Target, a bacterial DUF4160 domain-containing protein (possibly a single domain of it): MSPTVKREGKYRFFFNSREETRRHVHVATADGNAKYWLQPRIELATYYNLSSKELEEIEDLVREYANEITSAWNRHFGQ

Starting design, a 77-residue minibinder: SAEERSARTLERILAYLGGRISGAEREEMERLWARFARTHSVSQQEGFAAFVMRNGMSAEDVLNNLQQTVEDAERAQ

Folding the sequences together gives this model.
Amino acid sequence: MSPTVKREGKYRFFFNSREETRRHVHVATADGNAKYWLQPRIELATYYNLSSKELEEIEDLVREYANEITSAWNRHFGQ
Amino acid sequence: SAEERSARTLERILAYLGGRISGAEREEMERLWARFARTHSVSQQEGFAAFVMRNGMSAEDVLNNLQQTVEDAERAQ
């Protein structure tokens, strides 16, 4: 089961199983999801059912917690 | 109908997963889908399915995502 990295307000940050080696994080609300790349830079990969405002908020949070998320990635996947 | 579109959408996900979903996982997904369909529009359901396929999600990841999405939606009620 994929662990929750962090919950911030309505946003839940988590990892899916080992689908890809490029570091990334998934962020979910009750309605939709976004996937953000962490390498080589923070960048939106894809999303569904999120507003432009929600995407802006999520990107800000990913940038704010990038070090914590990357550390969690390394612990979870052994990198 | 909405019910027919919902059922077809679930079937597309199950077909996409194919042999990569166990019988037990399929049963769990059917139960979660019923809850998802009660809390989300058909358009939202179709968006989820497209996201699953676009990202090549495993059965485990689909189930975890559905479980959490449904729990969040029900909690907001």

The site comprised target strands and adjoining loops. Binder helix 3 laid F48 and F51 against the region around target Y48, while helix 4 ran from the target's N16–E19 loop past N33 to R7 and R12. Every structure and outcome here was computed by prediction, and no binding was measured. All mutations were in the binder, and each variant was built on and compared with the current lead, initially the starting design.

In G47Q+R54Q+N64D, the replaced R54 had hydrogen-bonded to target T46 and the Y47 backbone, while G47 had grazed target Y48, and N64 target M1 and S2. Predicted affinity was about unchanged. The variant could not be placed reliably on the target, leaving no structural explanation, and it was not kept.

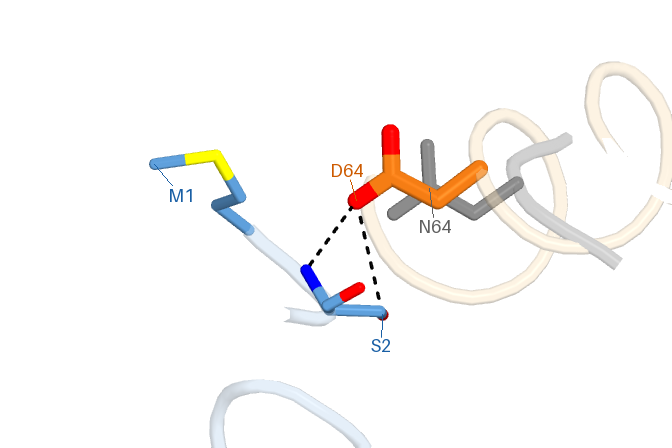
N64D near target M1 and S2, with the old side chain gray, the new one orange and target residues blue. Each close-up shows one of several predicted models, with close polar atoms joined by dashes; some don't hold up in repeat predictions, and the text doesn't count them.

D72V replaced a helix 4 aspartate that had formed a salt bridge with target R7 and rested against A30. The variant was predicted to bind far more tightly and became the current lead. Valine nestled against target R12, T29 and A30, and binder H40, S58 and N64 gained contacts. This spot probably rewarded nonpolar packing more than an ion pair.

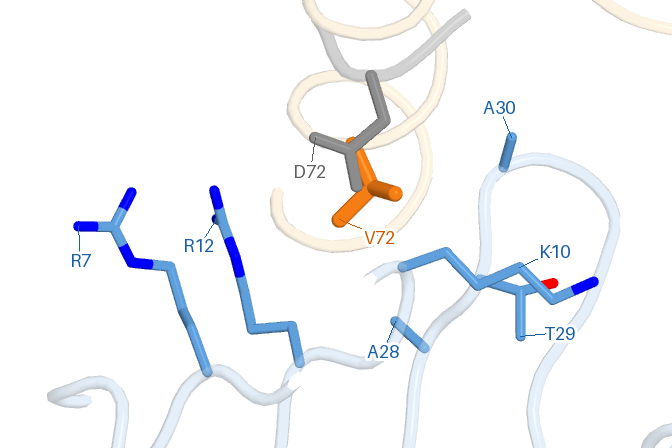
D72V with target R7, R12, T29 and A30.

Q68N+R75E changed a glutamine that had touched target F14 and hydrogen-bonded to R12 and the S2 backbone, and an arginine close to target R7 and R12. The pair was expected to enhance affinity and was carried forward. Binder N68 still engaged target R12 and F14, while E75 formed salt bridges with both arginines. Turning repulsion into attraction was a plausible reason, though neither mutation was tested alone.

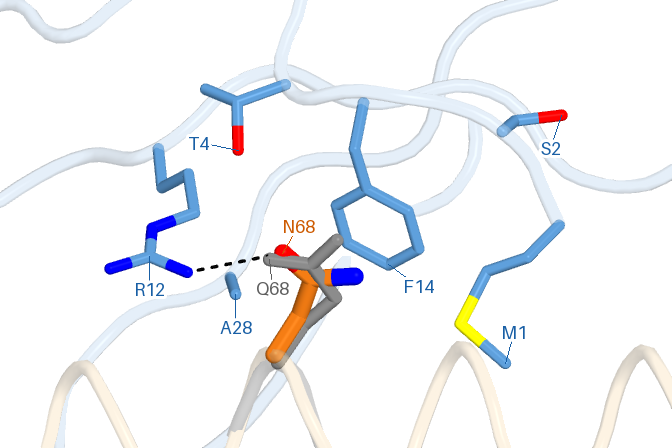
Q68N with target S2, R12 and F14.

D61T altered a helix 4 aspartate that had lain against target N16, near E19, and hydrogen-bonded to both the side chain and backbone of S17. Much weaker binding was predicted. Threonine bonded to the side chains of target S17 and E19 but lost the backbone bond. The carboxylate's hold on this loop apparently outweighed the cost of a nearby negative charge.

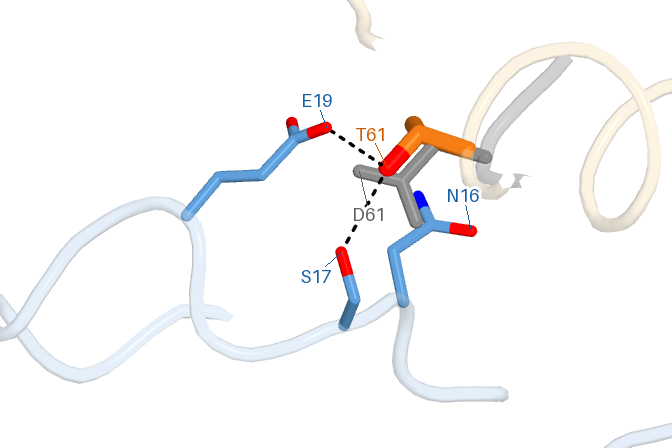
D61T beside target N16, S17 and E19.

N65L exchanged a mid-helix 4 asparagine that had touched target F14 and hydrogen-bonded to N16. It was predicted to be harmful. Leucine met target F14 and N33, but its side chain could not hydrogen-bond, and binder Q44 and F51 lost some packing. The polar surroundings probably suited an amide better.

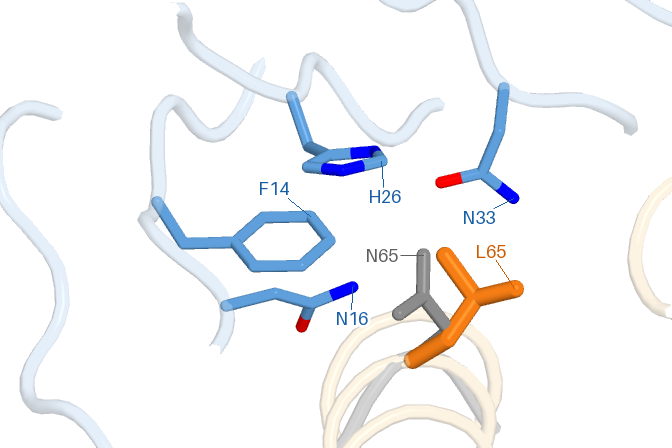
N65L among target F14, N16 and N33.

N55E+D61S+T69Q changed residues that had hydrogen-bonded to target K35, S17 and N33, respectively. The combination was expected to reduce affinity greatly. E55 formed a salt bridge with target K35 and Q69 reached the backbone of target T29 and G32, but S61 missed the target S17 backbone. The parallel with D61T made that loss the likeliest cause, although it was not isolated here.

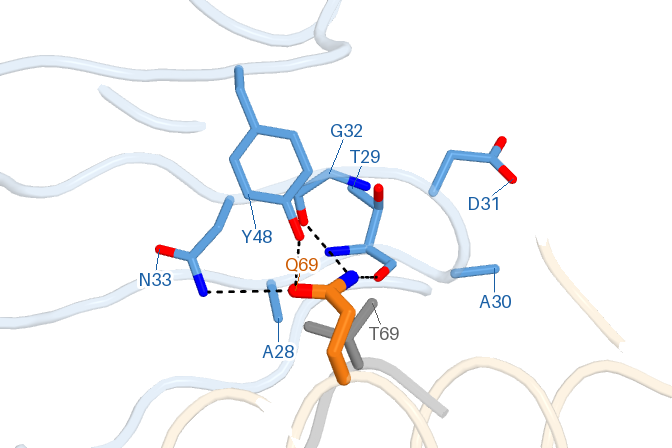
T69Q with target T29, G32, N33 and Y48.

Before F51W+N64S+A76E, F51 had sat against target N33, T46, Y47 and Y48, N64 had engaged target F14, F15 and N16, and A76 had skimmed target A30. This variant was predicted to bind far more weakly. Tryptophan kept the same neighbors and bonded to target T46, but binder Q44 lost target N49 and binder R54 lost its T46 bond. S64 retained only target N16, and E76 made little contact. Either the larger ring or the shorter serine could have been responsible.

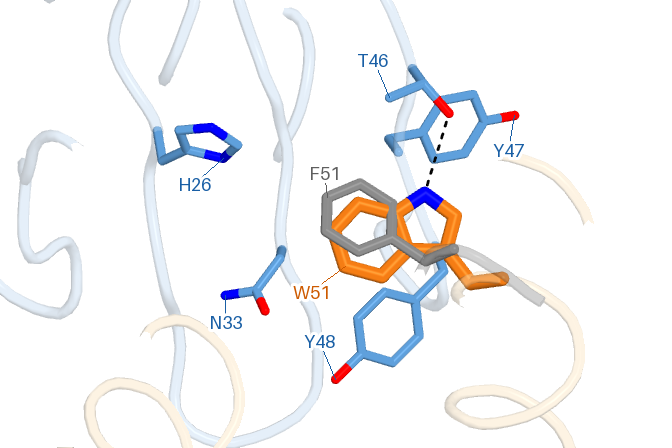
F51W against target N33, T46, Y47 and Y48.

Q67E changed a helix 4 glutamine that had no consistent target partner. It was expected to reduce affinity. Glutamate leaned on target M1, a contact that did not explain the decline.

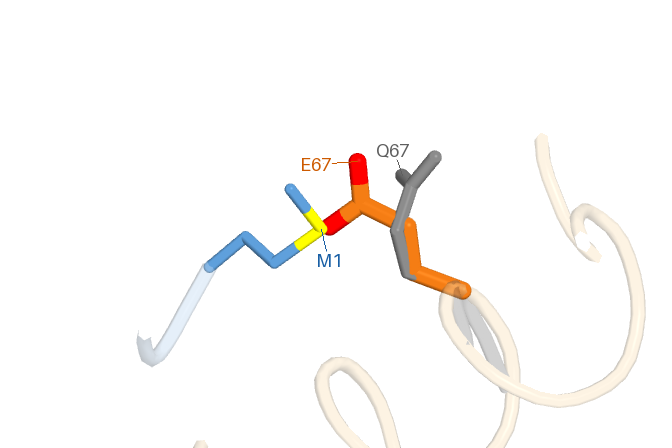
Q67E next to target M1.

F51L+E60F+E75K replaced the ring lying on target T46–Y48, a glutamate at the fringe of target S17, and the glutamate paired with target R7 and R12. The set was predicted to be very harmful. No dependable binding mode emerged. Lost aromatic packing and renewed charge repulsion were both reasonable suspects, but could not be separated.

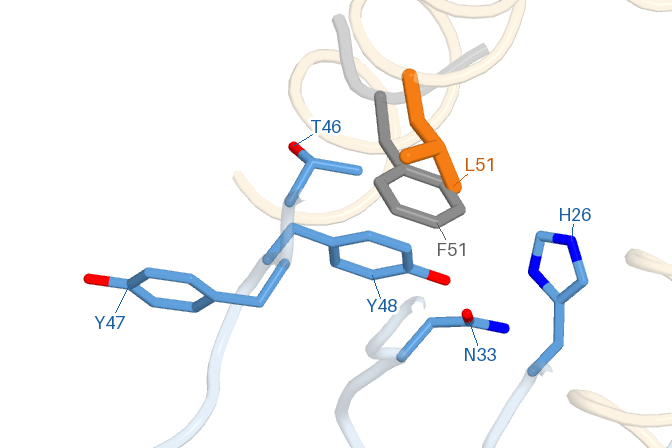
F51L with target N33, T46, Y47 and Y48.

In R54A+T69Q, the original arginine had hydrogen-bonded to target T46 and Y47, and the threonine to target N33. The pair was predicted to be harmless but no gain, so the current lead stayed. Alanine gave up its predecessor's bonds, while Q69 bonded to target Y48 and the T29 and G32 backbone, and binder N55 picked up target T46. Either the changes offset each other or neither mattered much.

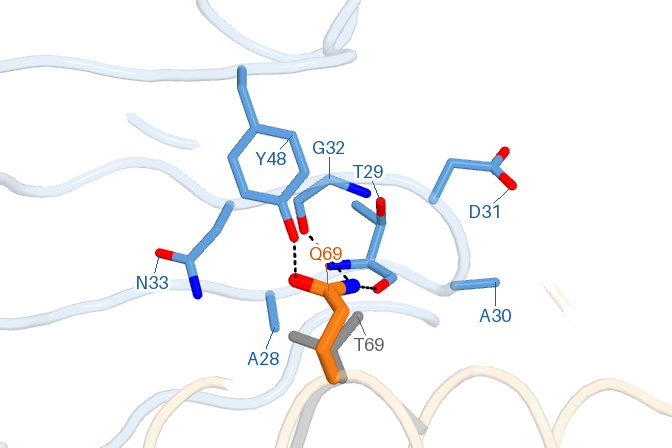
T69Q alongside target A28–N33 and Y48.

S43H+G47M enlarged two helix 3 residues that had only brushed the target, S43 at N49 and G47 at Y48 and N49. Weaker binding was predicted. Methionine reached target Y48, histidine found no stable partner, and the backbone of binder Q44 lost its bond to target N49. The added bulk may have disturbed this close approach.

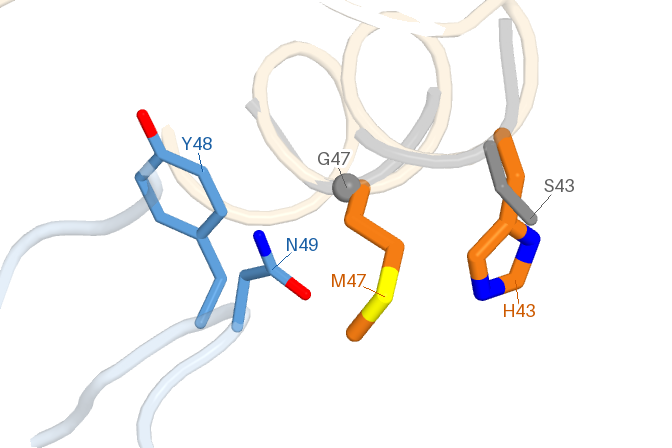
G47M and S43H near target Y48 and N49.

V72D restored the starting aspartate where valine had contacted target R12, T29 and A30. The reversal was expected to reduce affinity. Aspartate formed salt bridges with target R7 and R12, yet packing against R12 and T29 disappeared, and binder N64 and N68 lost hydrogen bonds. This again suggested a nonpolar preference, despite the arginines nearby.

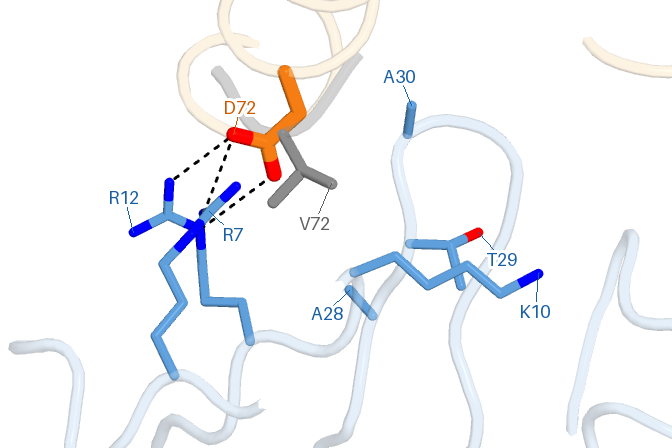
V72D with target R7, R12, T29 and A30.

N65D put an acid in place of the amide that had touched target F14 and bonded to N16. The variant was predicted to bind more weakly. Aspartate stayed on target F14 but bonded to N33 instead, and binder N55 lost target K35. As with leucine, the bond to target N16 and binder F51's contact with target N33 vanished, suggesting that the neutral amide organized this patch.

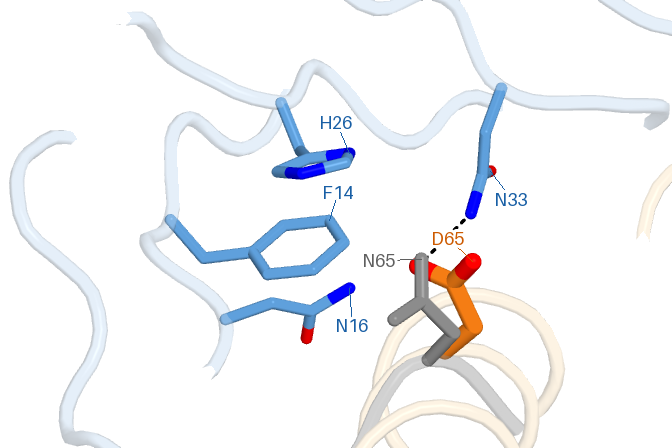
N65D among target F14, N16 and N33.

N65L+T69Q replaced the hydrogen-bonding partners of target N16 and N33, respectively. Together they were predicted to be harmful. Q69 bonded to target T29, G32, N33 and Y48, whereas L65 touched only target F14. The glutamine's network seemingly could not make up for losing the asparagine.

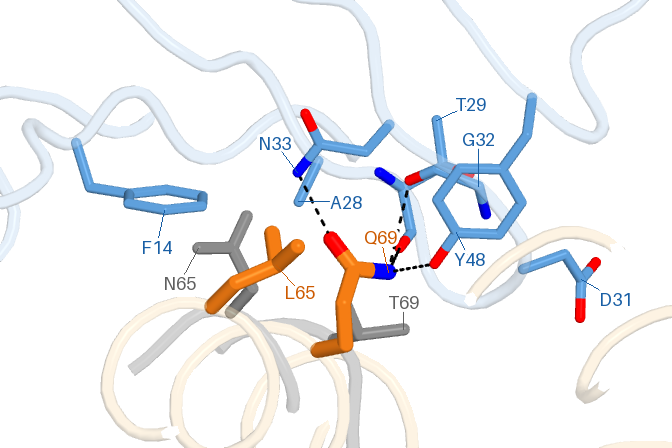
T69Q and N65L with target F14, T29, G32, N33 and Y48.

G47N+Q67E+T69Q changed the glycine bordering target Y48 and N49, the unpartnered glutamine, and the threonine bonded to target N33. This variant was predicted to bind more tightly and became the current lead. N47 lay against target Y48 and hydrogen-bonded to N49, E67 touched target M1, and Q69 bonded to target Y48 and the T29 and G32 backbone. The new amide bonds may have helped, but no single mutation could be credited: G47N was never tried alone, Q67E alone had been unfavorable, and earlier variants containing T69Q had brought no gain.

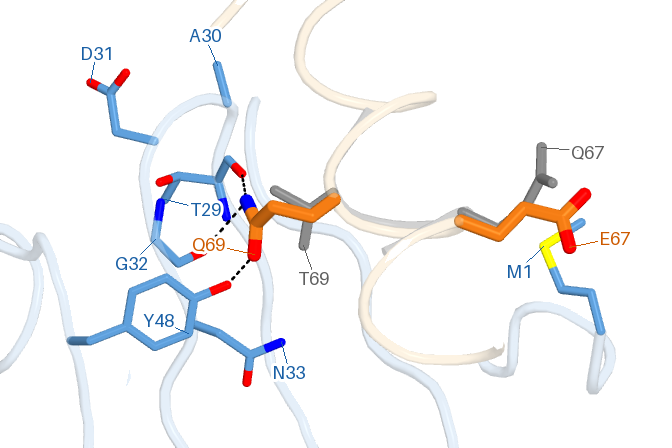
T69Q and Q67E with target M1, T29, G32 and Y48.

M57Y altered a residue in the loop between helices 3 and 4 that had made glancing contact with target N16 and H26. Affinity was expected to stay about the same, and the mutation was not kept. Tyrosine pressed against and hydrogen-bonded to target H26, but binder N47 and Q69 lost contacts, perhaps cancelling the benefit.

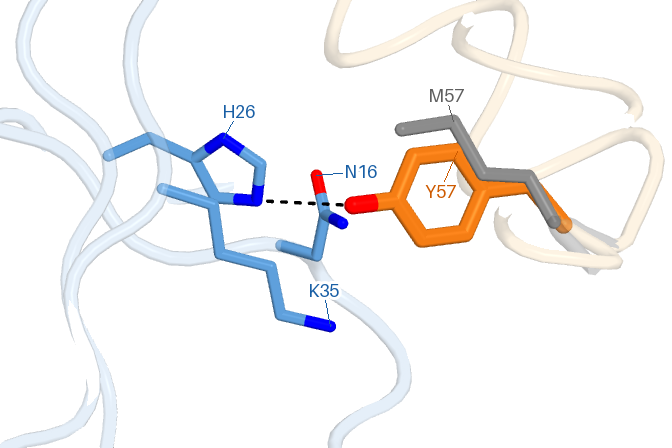
M57Y near target N16, H26 and K35.

N68R replaced the asparagine that had hydrogen-bonded to target R12 and rested on F14. A large drop in affinity was predicted. The modelled complex was too uncertain to read contacts from, but a long, positive side chain beside target R12 could have caused both crowding and repulsion.

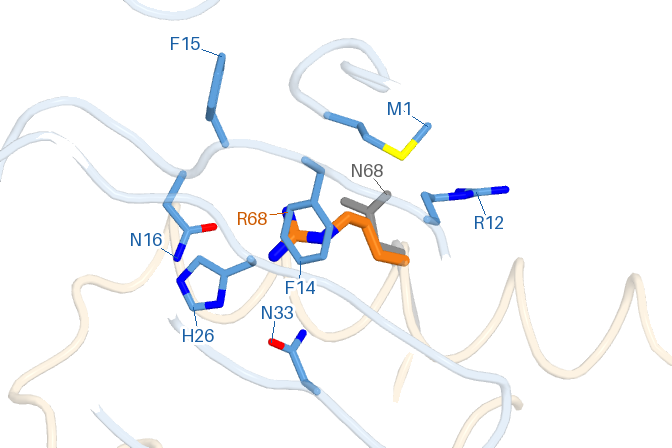
N68R laid onto the earlier design's pose, with target R12, F14 and N16.

R54K swapped the helix 3 arginine bonded to target T46 and the Y47 backbone for another base. It was predicted to be harmless, without improving on the current lead, and was dropped. Lysine scarcely reached target T46, and binder Q44 gained a bond to target D31. As in the other variants lacking R54, the arginine's bonds appeared dispensable.

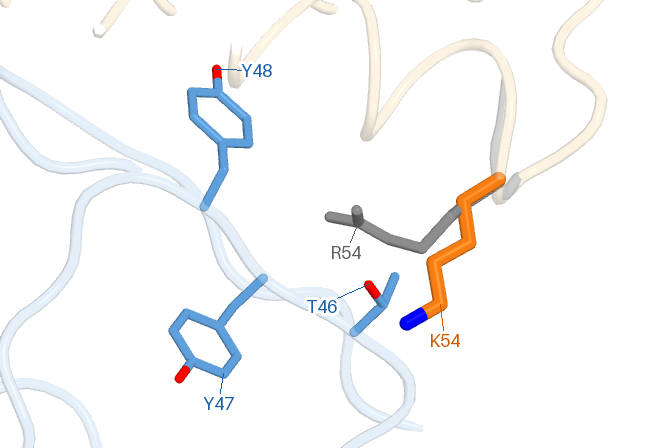
R54K beside target T46, Y47 and Y48.

In Q44M+N68R+E75R, Q44 had contacted target N49, N68 had engaged target R12 and F14, and E75 had formed a salt bridge with that same arginine. The variant was predicted to bind much more weakly. Its placement was unreliable, but adding arginines near target R12 probably caused repulsion. N68R alone had produced a large predicted loss, so the other mutations' effects remained unknown.

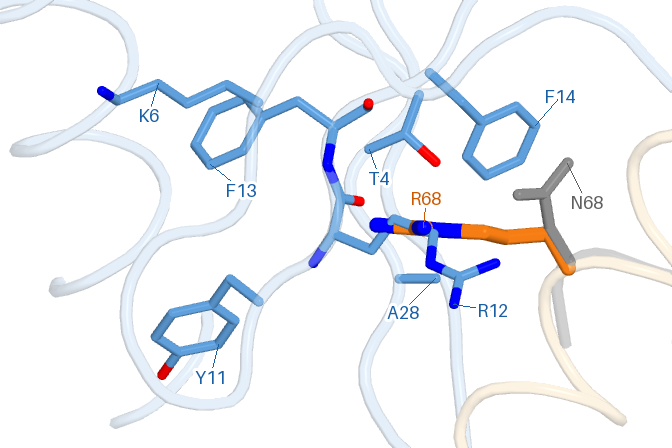
N68R laid onto the earlier design's pose, with target K6, R12 and F14.

The best design overall carried G47N+Q67E+Q68N+T69Q+D72V+R75E. It was predicted to bind far more tightly than the starting design, with a confidently modelled interface.

Final design: SAEERSARTLERILAYLGGRISGAEREEMERLWARFARTHSVSQQENFAAFVMRNGMSAEDVLNNLENQVEVAEEAQ

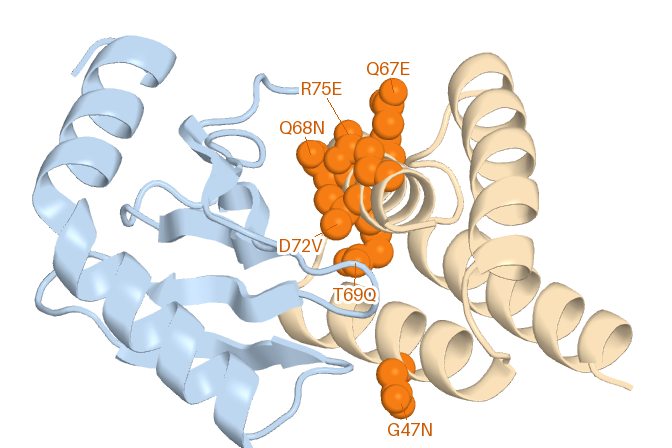
The whole final complex, with the target pale blue, the binder pale orange and side chains that differ from the start as orange spheres.

The predictions favored a binder whose helix 4 matched each patch it crossed. The clearest preferences were a small nonpolar valine at 72 against target R12, T29 and A30, an aspartate at 61 holding the target S17 backbone, and an asparagine at 65 by target F14 and N16. Near target R12, a short neutral amide at 68 and an acid at 75 were favored as a pair. Amides at 47 and 69, both reaching target Y48, were favored as a set with E67. On helix 3, phenylalanine at 51 seemed worth keeping against target T46–Y48, although it was only ever changed alongside other residues, while position 54 and loop position 57 tolerated substitution.

The predictions argued against positive charge facing the target's R7 and R12, small hydroxyl residues at 61, leucine or aspartate at 65, aspartate at 72, and bulky residues at 43 and 47 together. An extra salt bridge or hydrogen bond was a poor guide to predicted affinity when it came at the expense of existing packing or a bond to the target's backbone.